A helical minibinder against a ThiJ/PfpI domain protein

The starting design was a 91-residue minibinder that laid two helices against a ThiJ/PfpI domain protein from Leptotrichiaceae. The structures and outcomes described here are a model's predictions, plausible but unverified by experiment.

The target sequence was: MKKIAVMIFNNIEEVEALFPVDLFRRAGIHVDLVSLYTDKKIMGSHNIEISAEKTLNEVDFMDYDCVFLPGGLGTSEYFKSEILEKKLKNYYNENNLVAAICAAPKYLAKLGLLKNKKAIVFSGLEEDLIENGAIIENSPVVKCGNLITGRSVAAAKDFGLAVVEYLLGEDEVNKLKVEIINY

The starting binder sequence was: SISEAEYRRELAPLQQQLRALQRQAARERRALREQRRQRRQRRRQQGLGGPEGEKEEKEIELEEDARFDAKVFAAVAPIDAAIAQVQAAYQ

Predicted complex (target, then binder):
């Protein structure tokens, strides 16, 4: 059974996290919502309270097939966590799947994970990626080896489907599209 | 729904606005990076470049990045929304 750790934090863009999580759980993927803090409750940027199943200290990223970083106005919270930085770099060094959407790819770029990688980020933040060696690909969702990036909240569905495709294959994506009545 | 010709006509000015915002954001980001290099240089010249000075600089940079990102989000979000509405009207 595939497992995904999804980071959550204050001022997260709720739909960027929850639409992919809905898709992952429909596909039979085990999802842990992981709080960046010792408190399991966070408030999203549109006033939706989300409760985590785990905290960052309670998890070993190596137990997961993907670590997913949603975006939003609170993406700066990632930069405050030395624990996240250490765990994520170790996870990346083992060639595991990292997925990031909206402003979150900026964090990956700052950590040096996007060097010579094709990626996308929230419109207007491209320079942060370019300055750190990333190659901007102008698409709502970009897959480059073990990295999947998404542009913004509007791409959340296709981004989530790309992660499902990576972990479970195209047939599972087609089943999901039927289940959610995708046009 | 709207025709393909109407779609392209309505979309073009919005995409032009978005590209202009992206260019402005890139210029502002590069300027901020140069300001940070200069601030770090001045801090070192004043003997303030040790571990405590570096911690203070990182805190300033995080706050500056958050403000920059919020400005970009605010400027881009309405244009993204308008583009999405035009795309939805086409199909």
């Amino acid at each position: 059974m595939k497992k995904i750790a999804v980071m959550i934090f204050n001022n997260i863009e709720e739909v960027e996290a929850l639409f992919p999580v809905d898709l992952f759980r429909r596909a039979g993927i085990h999802v842990d919502l992981v709080s960046l803090y010792t408190d399991k409750k966070i408030m999203g940027s549109h006033n939706i309270e989300i409760s985590a199943e785990k905290t960052l200290n309670e998890v070993d990223f190596m137990d997961y097939d993907c670590v997913f970083l949603p975006g939003g106005l609170g993406t700066s919270e990632y930069f405050k966590s030395e624990i996240l930085e250490k765990k994520l770099k170790n996870y990346y060094n083992e060639n595991n799947l990292v997925a990031a959407i909206c402003a979150a790819p900026k964090y990956l770029a700052k950590l040096g994970l996007l060097k010579n990688k094709k990626a996308i980020v929230f419109s207007g933040l491209e320079e942060d990626l370019i300055e750190n060696g990333a190659i901007i690909e102008n698409s709502p969702v970009v897959k480059c080896g073990n990295l999947i990036t998404g542009r913004s909240v509007a791409a959340a569905k296709d981004f989530g489907l790309a992660v499902v495709e990576y972990l479970l294959g195209e047939d599972e994506v087609n089943k999901l599209k039927v289940e959610i009545i995708n046009y | 729904s709207i025709s393909e010709a109407e779609y392209r006509r309505e979309l073009a000015p919005l995409q032009q606005q978005l590209r202009a915002l992206q260019r402005q954001a890139a210029r502002e980001r590069r300027a901020l990076r140069e300001q940070r290099r200069q601030r770090r240089q001045r801090r070192r010249q004043q003997g303030l470049g040790g571990p405590e000075g570096e911690k203070e600089e990182k805190e300033i940079e995080l706050e500056e990045d958050a403000r920059f990102d919020a400005k970009v989000f605010a400027a881009v979000a309405p244009i993204d929304a308008a583009i999405a509405q035009v795309q939805a009207a086409y199909q």

The binder's first helix made mostly polar contacts. Its Gln22 hydrogen-bonded to target Glu126, Ala25 rested on target Gly124, and Arg29, Arg30 and Arg33 formed salt bridges with the target's Asp128, Glu127 and Glu131, respectively. The second helix brought Val72, Phe73 and Val76 against the target's loops, including the stretch from Phe122 to Leu125, while its Asp69 paired with target Lys106. Each mutant was made from the best design so far, the incumbent, and compared with it. Every substitution was in the binder.

Given p.Arg33Asn and p.Asp65Gly, the first mutant was expected to fall far short of the incumbent in binding. Arg33, on the first helix, had bridged to target Glu131, whereas Asp65, on the second, had only grazed target Lys106 and Lys110. The mutant could not be placed with confidence. Asparagine lacks arginine's reach and charge, and glycine tends to loosen helices, so either could have been responsible.

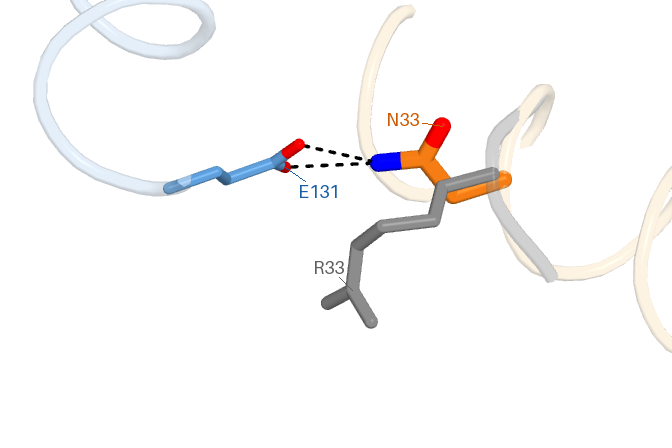
Binder p.Arg33Asn beside target Glu131, with the old side chain gray, the new one orange and target residues blue. Only one of the repeated predictions is pictured each time, with dashes for its possible hydrogen bonds; a bond that most other predictions lack is treated as absent in the text.

The mutant p.Phe73Leu brought a large predicted loss of affinity. The binder's ring had nestled among target Gly72, Leu73, Cys102, Ala103 and Phe122, and with leucine no reliable pose emerged. Hydrophobicity alone was apparently insufficient here, perhaps because a smaller, branched side chain could not fill the space of a flat ring.

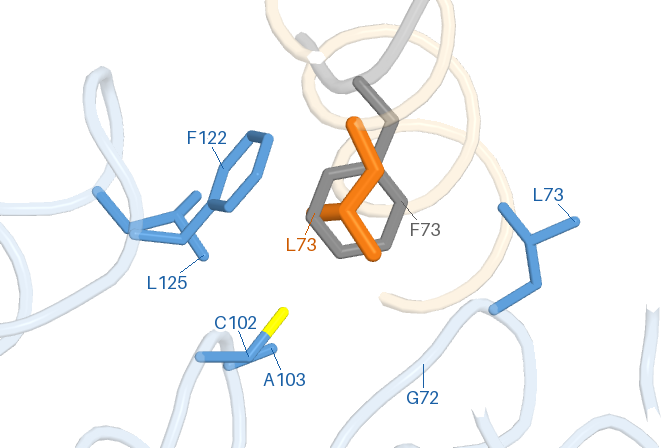
Binder p.Phe73Leu among target Gly72, Leu73, Cys102, Ala103, Phe122 and Leu125.

In the model, p.Arg30Tyr made the binder hold the target less well. Arg30 had lain against target Glu127 and formed a salt bridge with it, while tyrosine found no lasting contact. This acidic edge of the site seemed to suit a flexible, positive side chain better than a neutral ring.

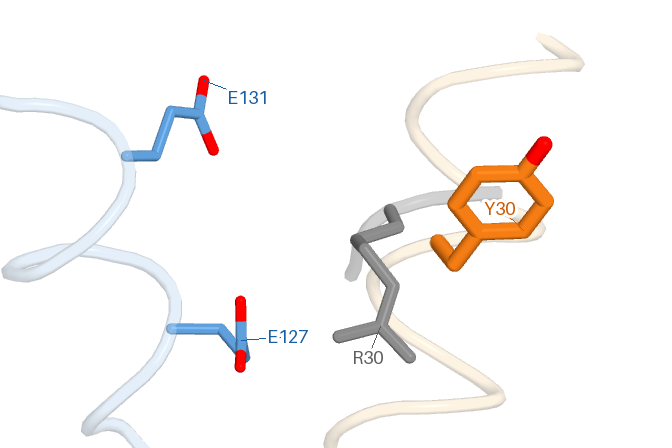
Binder p.Arg30Tyr near target Glu127 and Glu131.

The p.Leu18His mutant was predicted to bind far less tightly than the incumbent. Leu18, on the first helix, had only brushed target Ser123, yet the mutant had no dependable pose. So light a contact did not explain the loss, though leucine may have helped support the binder's own fold.

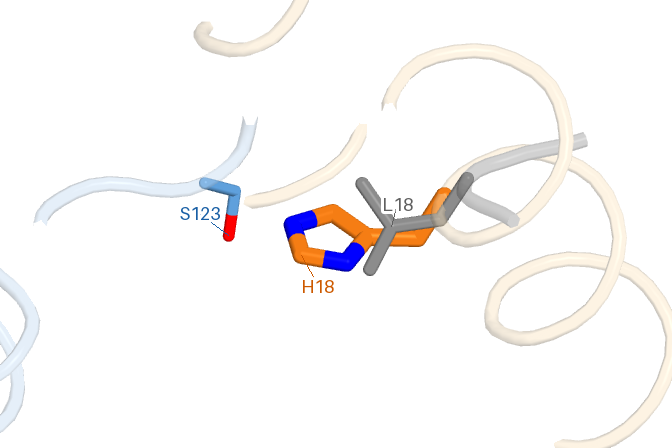
Binder p.Leu18His near target Ser123.

Consider p.Ala25Phe, which improved predicted binding and gave a new incumbent. Both the old and new side chains rested on target Gly124, so no new partner appeared. Glycine leaves the backbone accessible, and a broad ring plausibly covered that surface more fully than alanine's methyl group.

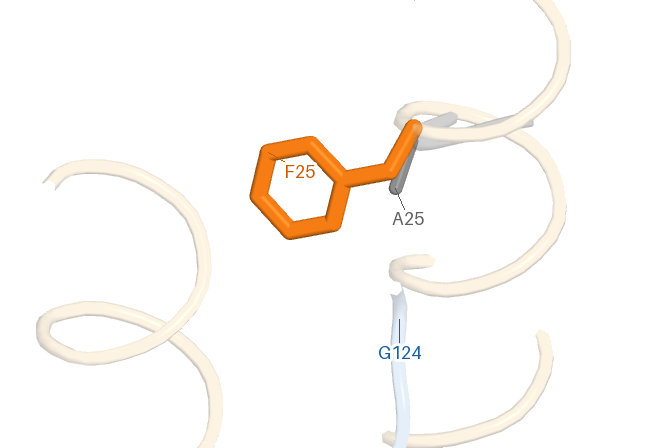
Binder p.Ala25Phe beside target Gly124.

With p.Phe25Glu, binding was expected to fall far below the incumbent's. The ring over target Gly124 gave way to a carboxylate, and the pose became uncertain. A negative charge was probably costly against this backbone, especially with the target's acidic Glu126, Glu127 and Asp128 following just along the chain.

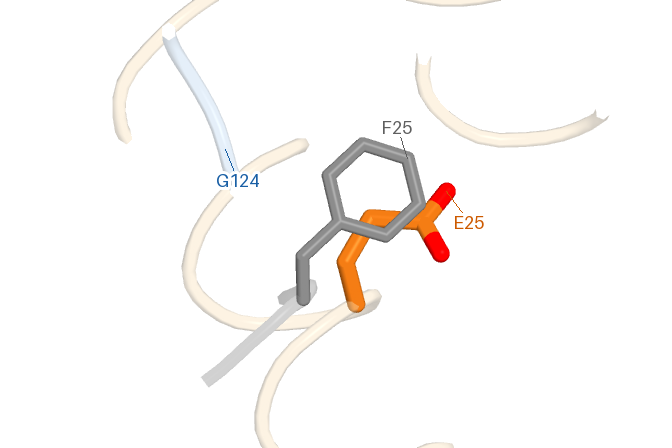
Binder p.Phe25Glu beside target Gly124.

Pairing p.Arg33Gln with p.Val72Arg led to a steep drop in predicted affinity. In the incumbent, Arg33 had bridged to target Glu127 and Glu131, and Val72 had sat against target Phe122, Gly124 and Leu125. No convincing pose remained. The pair removed a complementary charge and put a bulky charged group at a nonpolar contact, and those effects could not be separated.

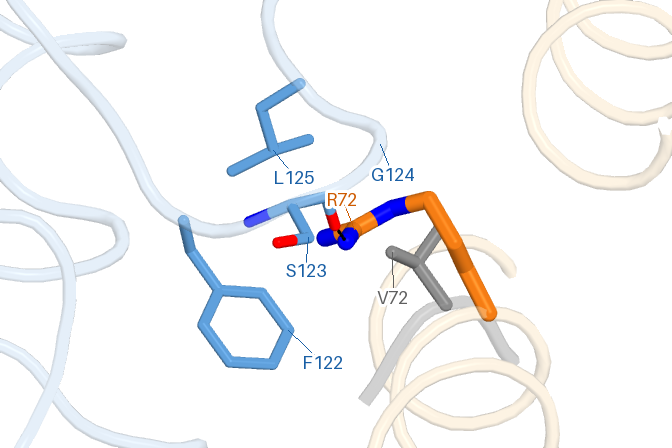
Binder p.Val72Arg beside target Phe122, Ser123, Gly124 and Leu125.

Together, p.Arg36Gln and p.Ala77Ser made the binder a better predicted partner, and both were carried into the new incumbent. Position 36, on the first helix, had no stable target contact just before or after the change, and position 77, on the second, merely grazed target Phe122 either way. Elsewhere, binder Arg33 gained a salt bridge to target Asp128, while binder Phe68 lost its packing against target Leu125. Arg36 had been near target Lys110 in the starting design, so reduced repulsion was conceivable, but the contacts gave no clear explanation and neither substitution could be credited alone.

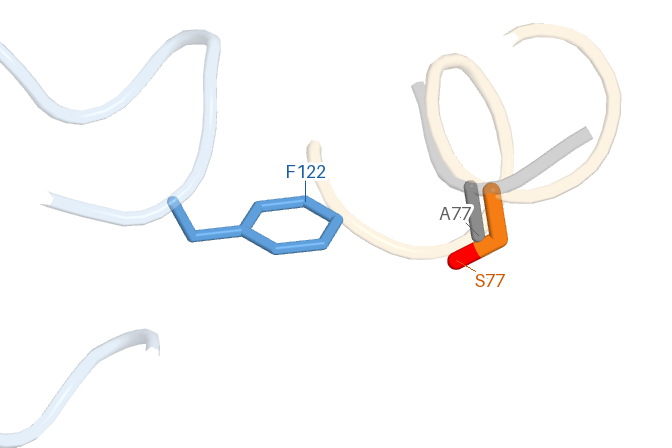
Binder p.Ala77Ser near target Phe122.

The p.Phe73Ser mutant was modelled as binding much more weakly than the incumbent. The ring's packing against the target pocket around Cys102, Ala103 and Phe122 was removed, and no trustworthy pose was found. A small, polar serine would presumably have left that pocket largely empty.

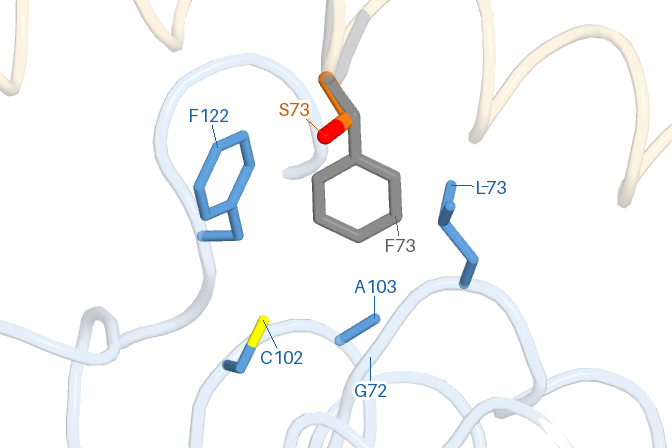
Binder p.Phe73Ser, laid onto the earlier design's pose, among target Gly72, Leu73, Cys102, Ala103 and Phe122.

Consider next p.Arg30Asp with p.Phe73Lys, which sharply worsened predicted binding. Arg30's salt bridge partner, target Glu127, would now have faced another acid, and the mostly nonpolar pocket that held Phe73 would have received a charge. The mutant could not be positioned reliably, and either substitution offered a plausible cause.

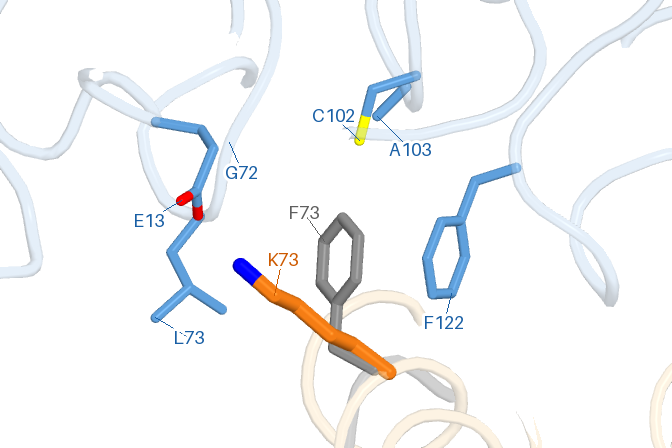
Binder p.Phe73Lys, laid onto the earlier design's pose, with target Glu13, Gly72, Leu73, Cys102, Ala103 and Phe122.

Given p.Leu18Gln and p.Gln22Thr, the mutant was expected to trail the incumbent by a wide margin. Gln18 packed against target Ser123 and hydrogen-bonded to it, where leucine had hardly made contact. The shorter Thr22, however, lost the hydrogen bond to target Glu126 and only skimmed that residue and Gly124. The new bond evidently did not compensate, though the cost could have come from either position.

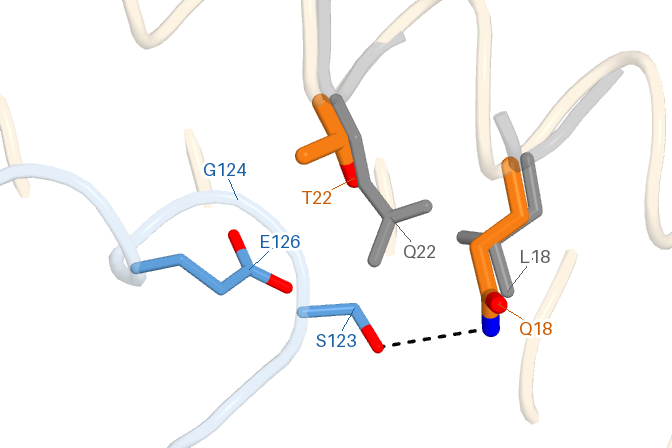
Binder p.Gln22Thr and p.Leu18Gln near target Ser123, Gly124 and Glu126.

The combination of p.Arg30Asp and p.Lys58Gln gave a loss in predicted affinity. Asp30 put a negative charge close to target Glu127, replacing attraction with repulsion. On the second helix, Gln58 gave up lysine's faint contact with target Phe79. The charge reversal looked the likelier cause, in keeping with the tyrosine result, but it was not tested alone.

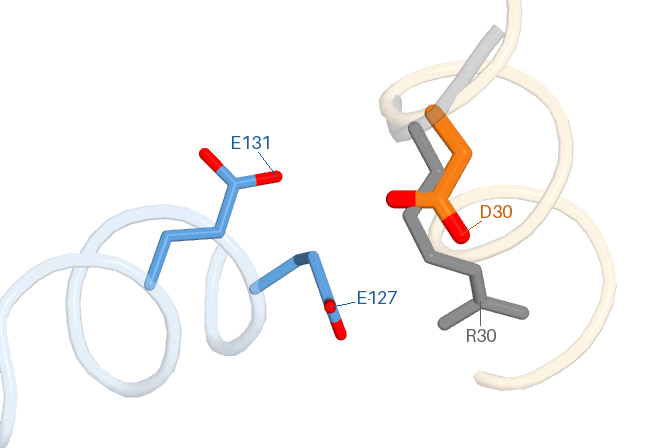
Binder p.Arg30Asp near target Glu127 and Glu131.

Introducing p.Phe25Ala and p.Phe73Tyr weakened binding in the model. Ala25 still rested on target Gly124, but this undid an earlier gain. Tyr73 kept contact with target Leu73 and Phe122 while losing Gly72, Cys102 and Ala103, suggesting that its hydroxyl kept the ring from seating fully. The simultaneous return to alanine left tyrosine's own cost unknown.

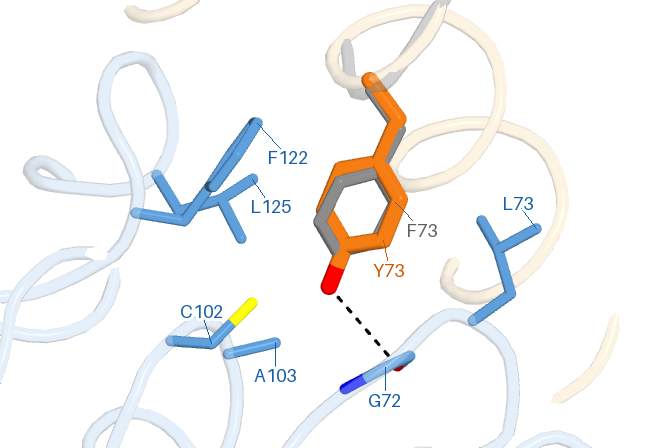
Binder p.Phe73Tyr among target Gly72, Leu73, Cys102, Ala103, Phe122 and Leu125.

The mutant carrying p.Lys71Val and p.Ala89Arg was predicted to bind about as tightly as the incumbent, which stayed in place. Neither of these second-helix positions engaged the target steadily before or after, which probably explained why such different side chains were tolerated.

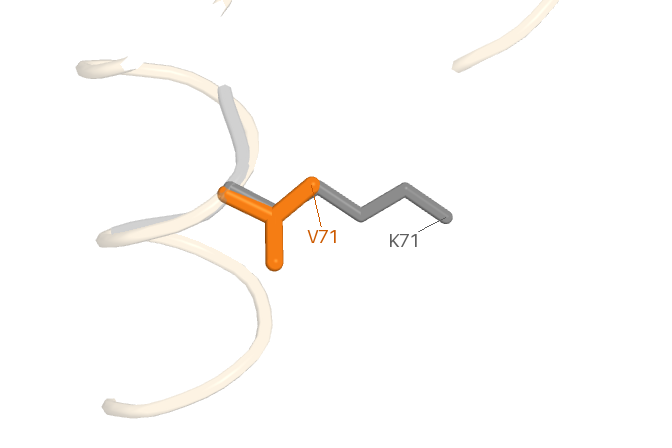
Binder p.Lys71Val, with no target residue close enough to be drawn.

Take p.Phe25Leu, which lowered predicted affinity. Leucine only grazed target Gly124, where phenylalanine had packed against it. Binder Arg29 gained a salt bridge to target Glu131 and was no longer close to the like charge of target Lys106, but those changes did not make up the difference. With the alanine and glutamate results, this suggested that a flat, uncharged face suited the backbone here.

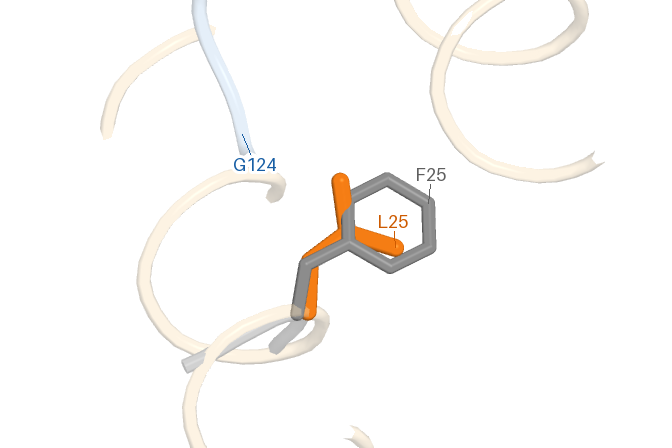
Binder p.Phe25Leu beside target Gly124.

With p.Gln35Arg and p.Lys71Val, the mutant was expected to roughly equal the incumbent, and it was not carried forward. Neither position 35, on the first helix, nor position 71 had a persistent target contact in either design. A hydrogen bond appeared between binder Asp80 and target Ser152 without an evident benefit.

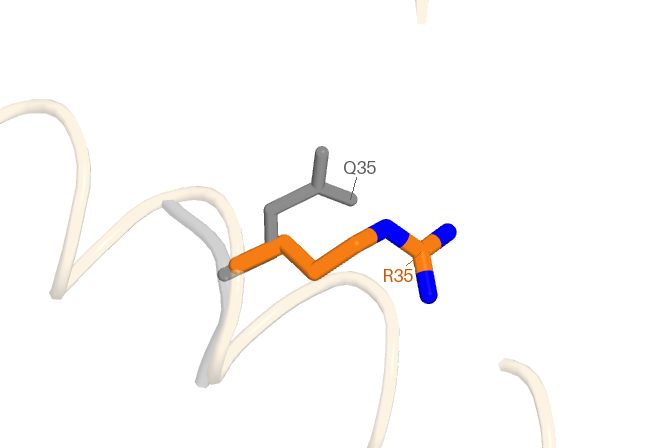
Binder p.Gln35Arg, with no target residue near enough to be shown.

The pair p.Arg30Ile and p.Leu62Ala produced a large fall in computed affinity. Isoleucine could not reproduce the salt bridge to target Glu127, and alanine shortened the second-helix side chain that had leaned on target Phe79. The model offered no secure pose, and the share of each substitution remained unresolved.

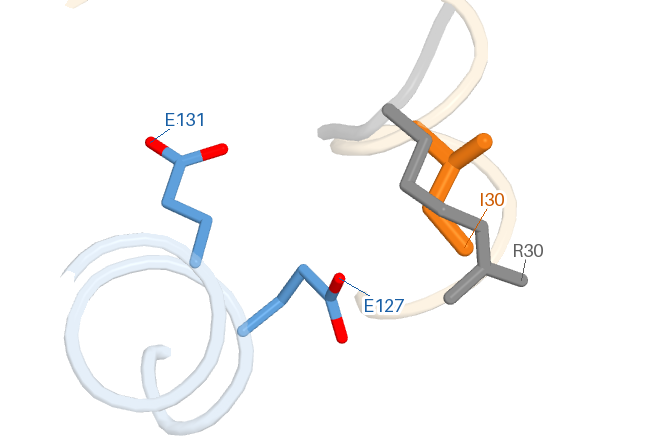
Binder p.Arg30Ile near target Glu127 and Glu131.

The substitution p.Gln16Ala left predicted binding about the same, and the incumbent was retained. This first-helix position made no regular contact with the target as either residue, and alanine suits helices, so little was presumably disturbed.

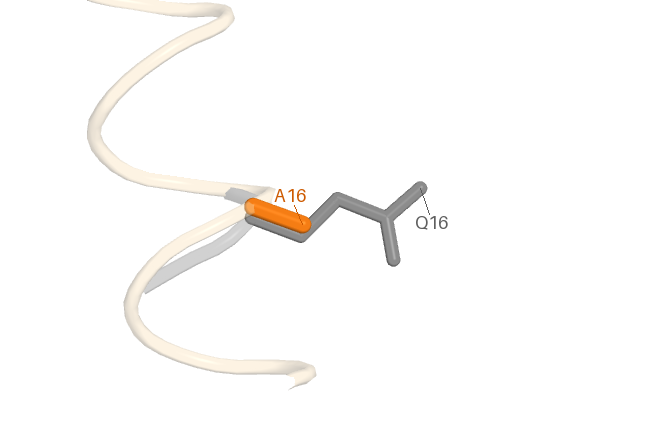
Binder p.Gln16Ala, with no target residue within drawing range.

The best design overall therefore carried p.Ala25Phe, p.Arg36Gln and p.Ala77Ser. It had a confidently modelled interface and was predicted to bind far better than the starting design.

Its sequence was: SISEAEYRRELAPLQQQLRALQRQFARERRALREQQRQRRQRRRQQGLGGPEGEKEEKEIELEEDARFDAKVFAAVSPIDAAIAQVQAAYQ

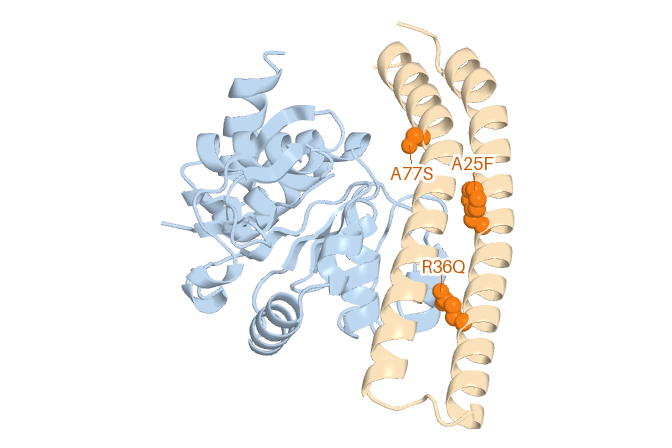
The whole final complex, with the target pale blue, the binder pale orange and side chains that differ from the start as orange spheres.

What the predictions favored against this target was aromatic packing next to complementary charge. They preferred phenylalanine at binder position 73, in the pocket formed by target Gly72, Leu73, Cys102, Ala103 and Phe122, and at position 25, over target Gly124. The compact, nonpolar Val72 and Val76 lined the same target loop as Phe25, and Leu62 met target Phe79. Long, positive side chains at binder positions 29, 30 and 33 matched target Glu127, Asp128 and Glu131, while binder Gln22 reached target Glu126 and binder Asp69 paired with target Lys106. Support varied: positions 25, 30 and 73 were changed alone, 22, 33, 62 and 72 only in pairs, and 29, 69 and 76 not at all.

The predictions also favored keeping Leu18 despite its light contact, and taking Gln36 and Ser77 together. They argued against smaller or charged residues at position 73, an acid or leucine at 25, and giving up the positive charges that faced the target's acidic helix. The substitutions tried away from the interface, at 16, 35, 71 and 89, made little predicted difference.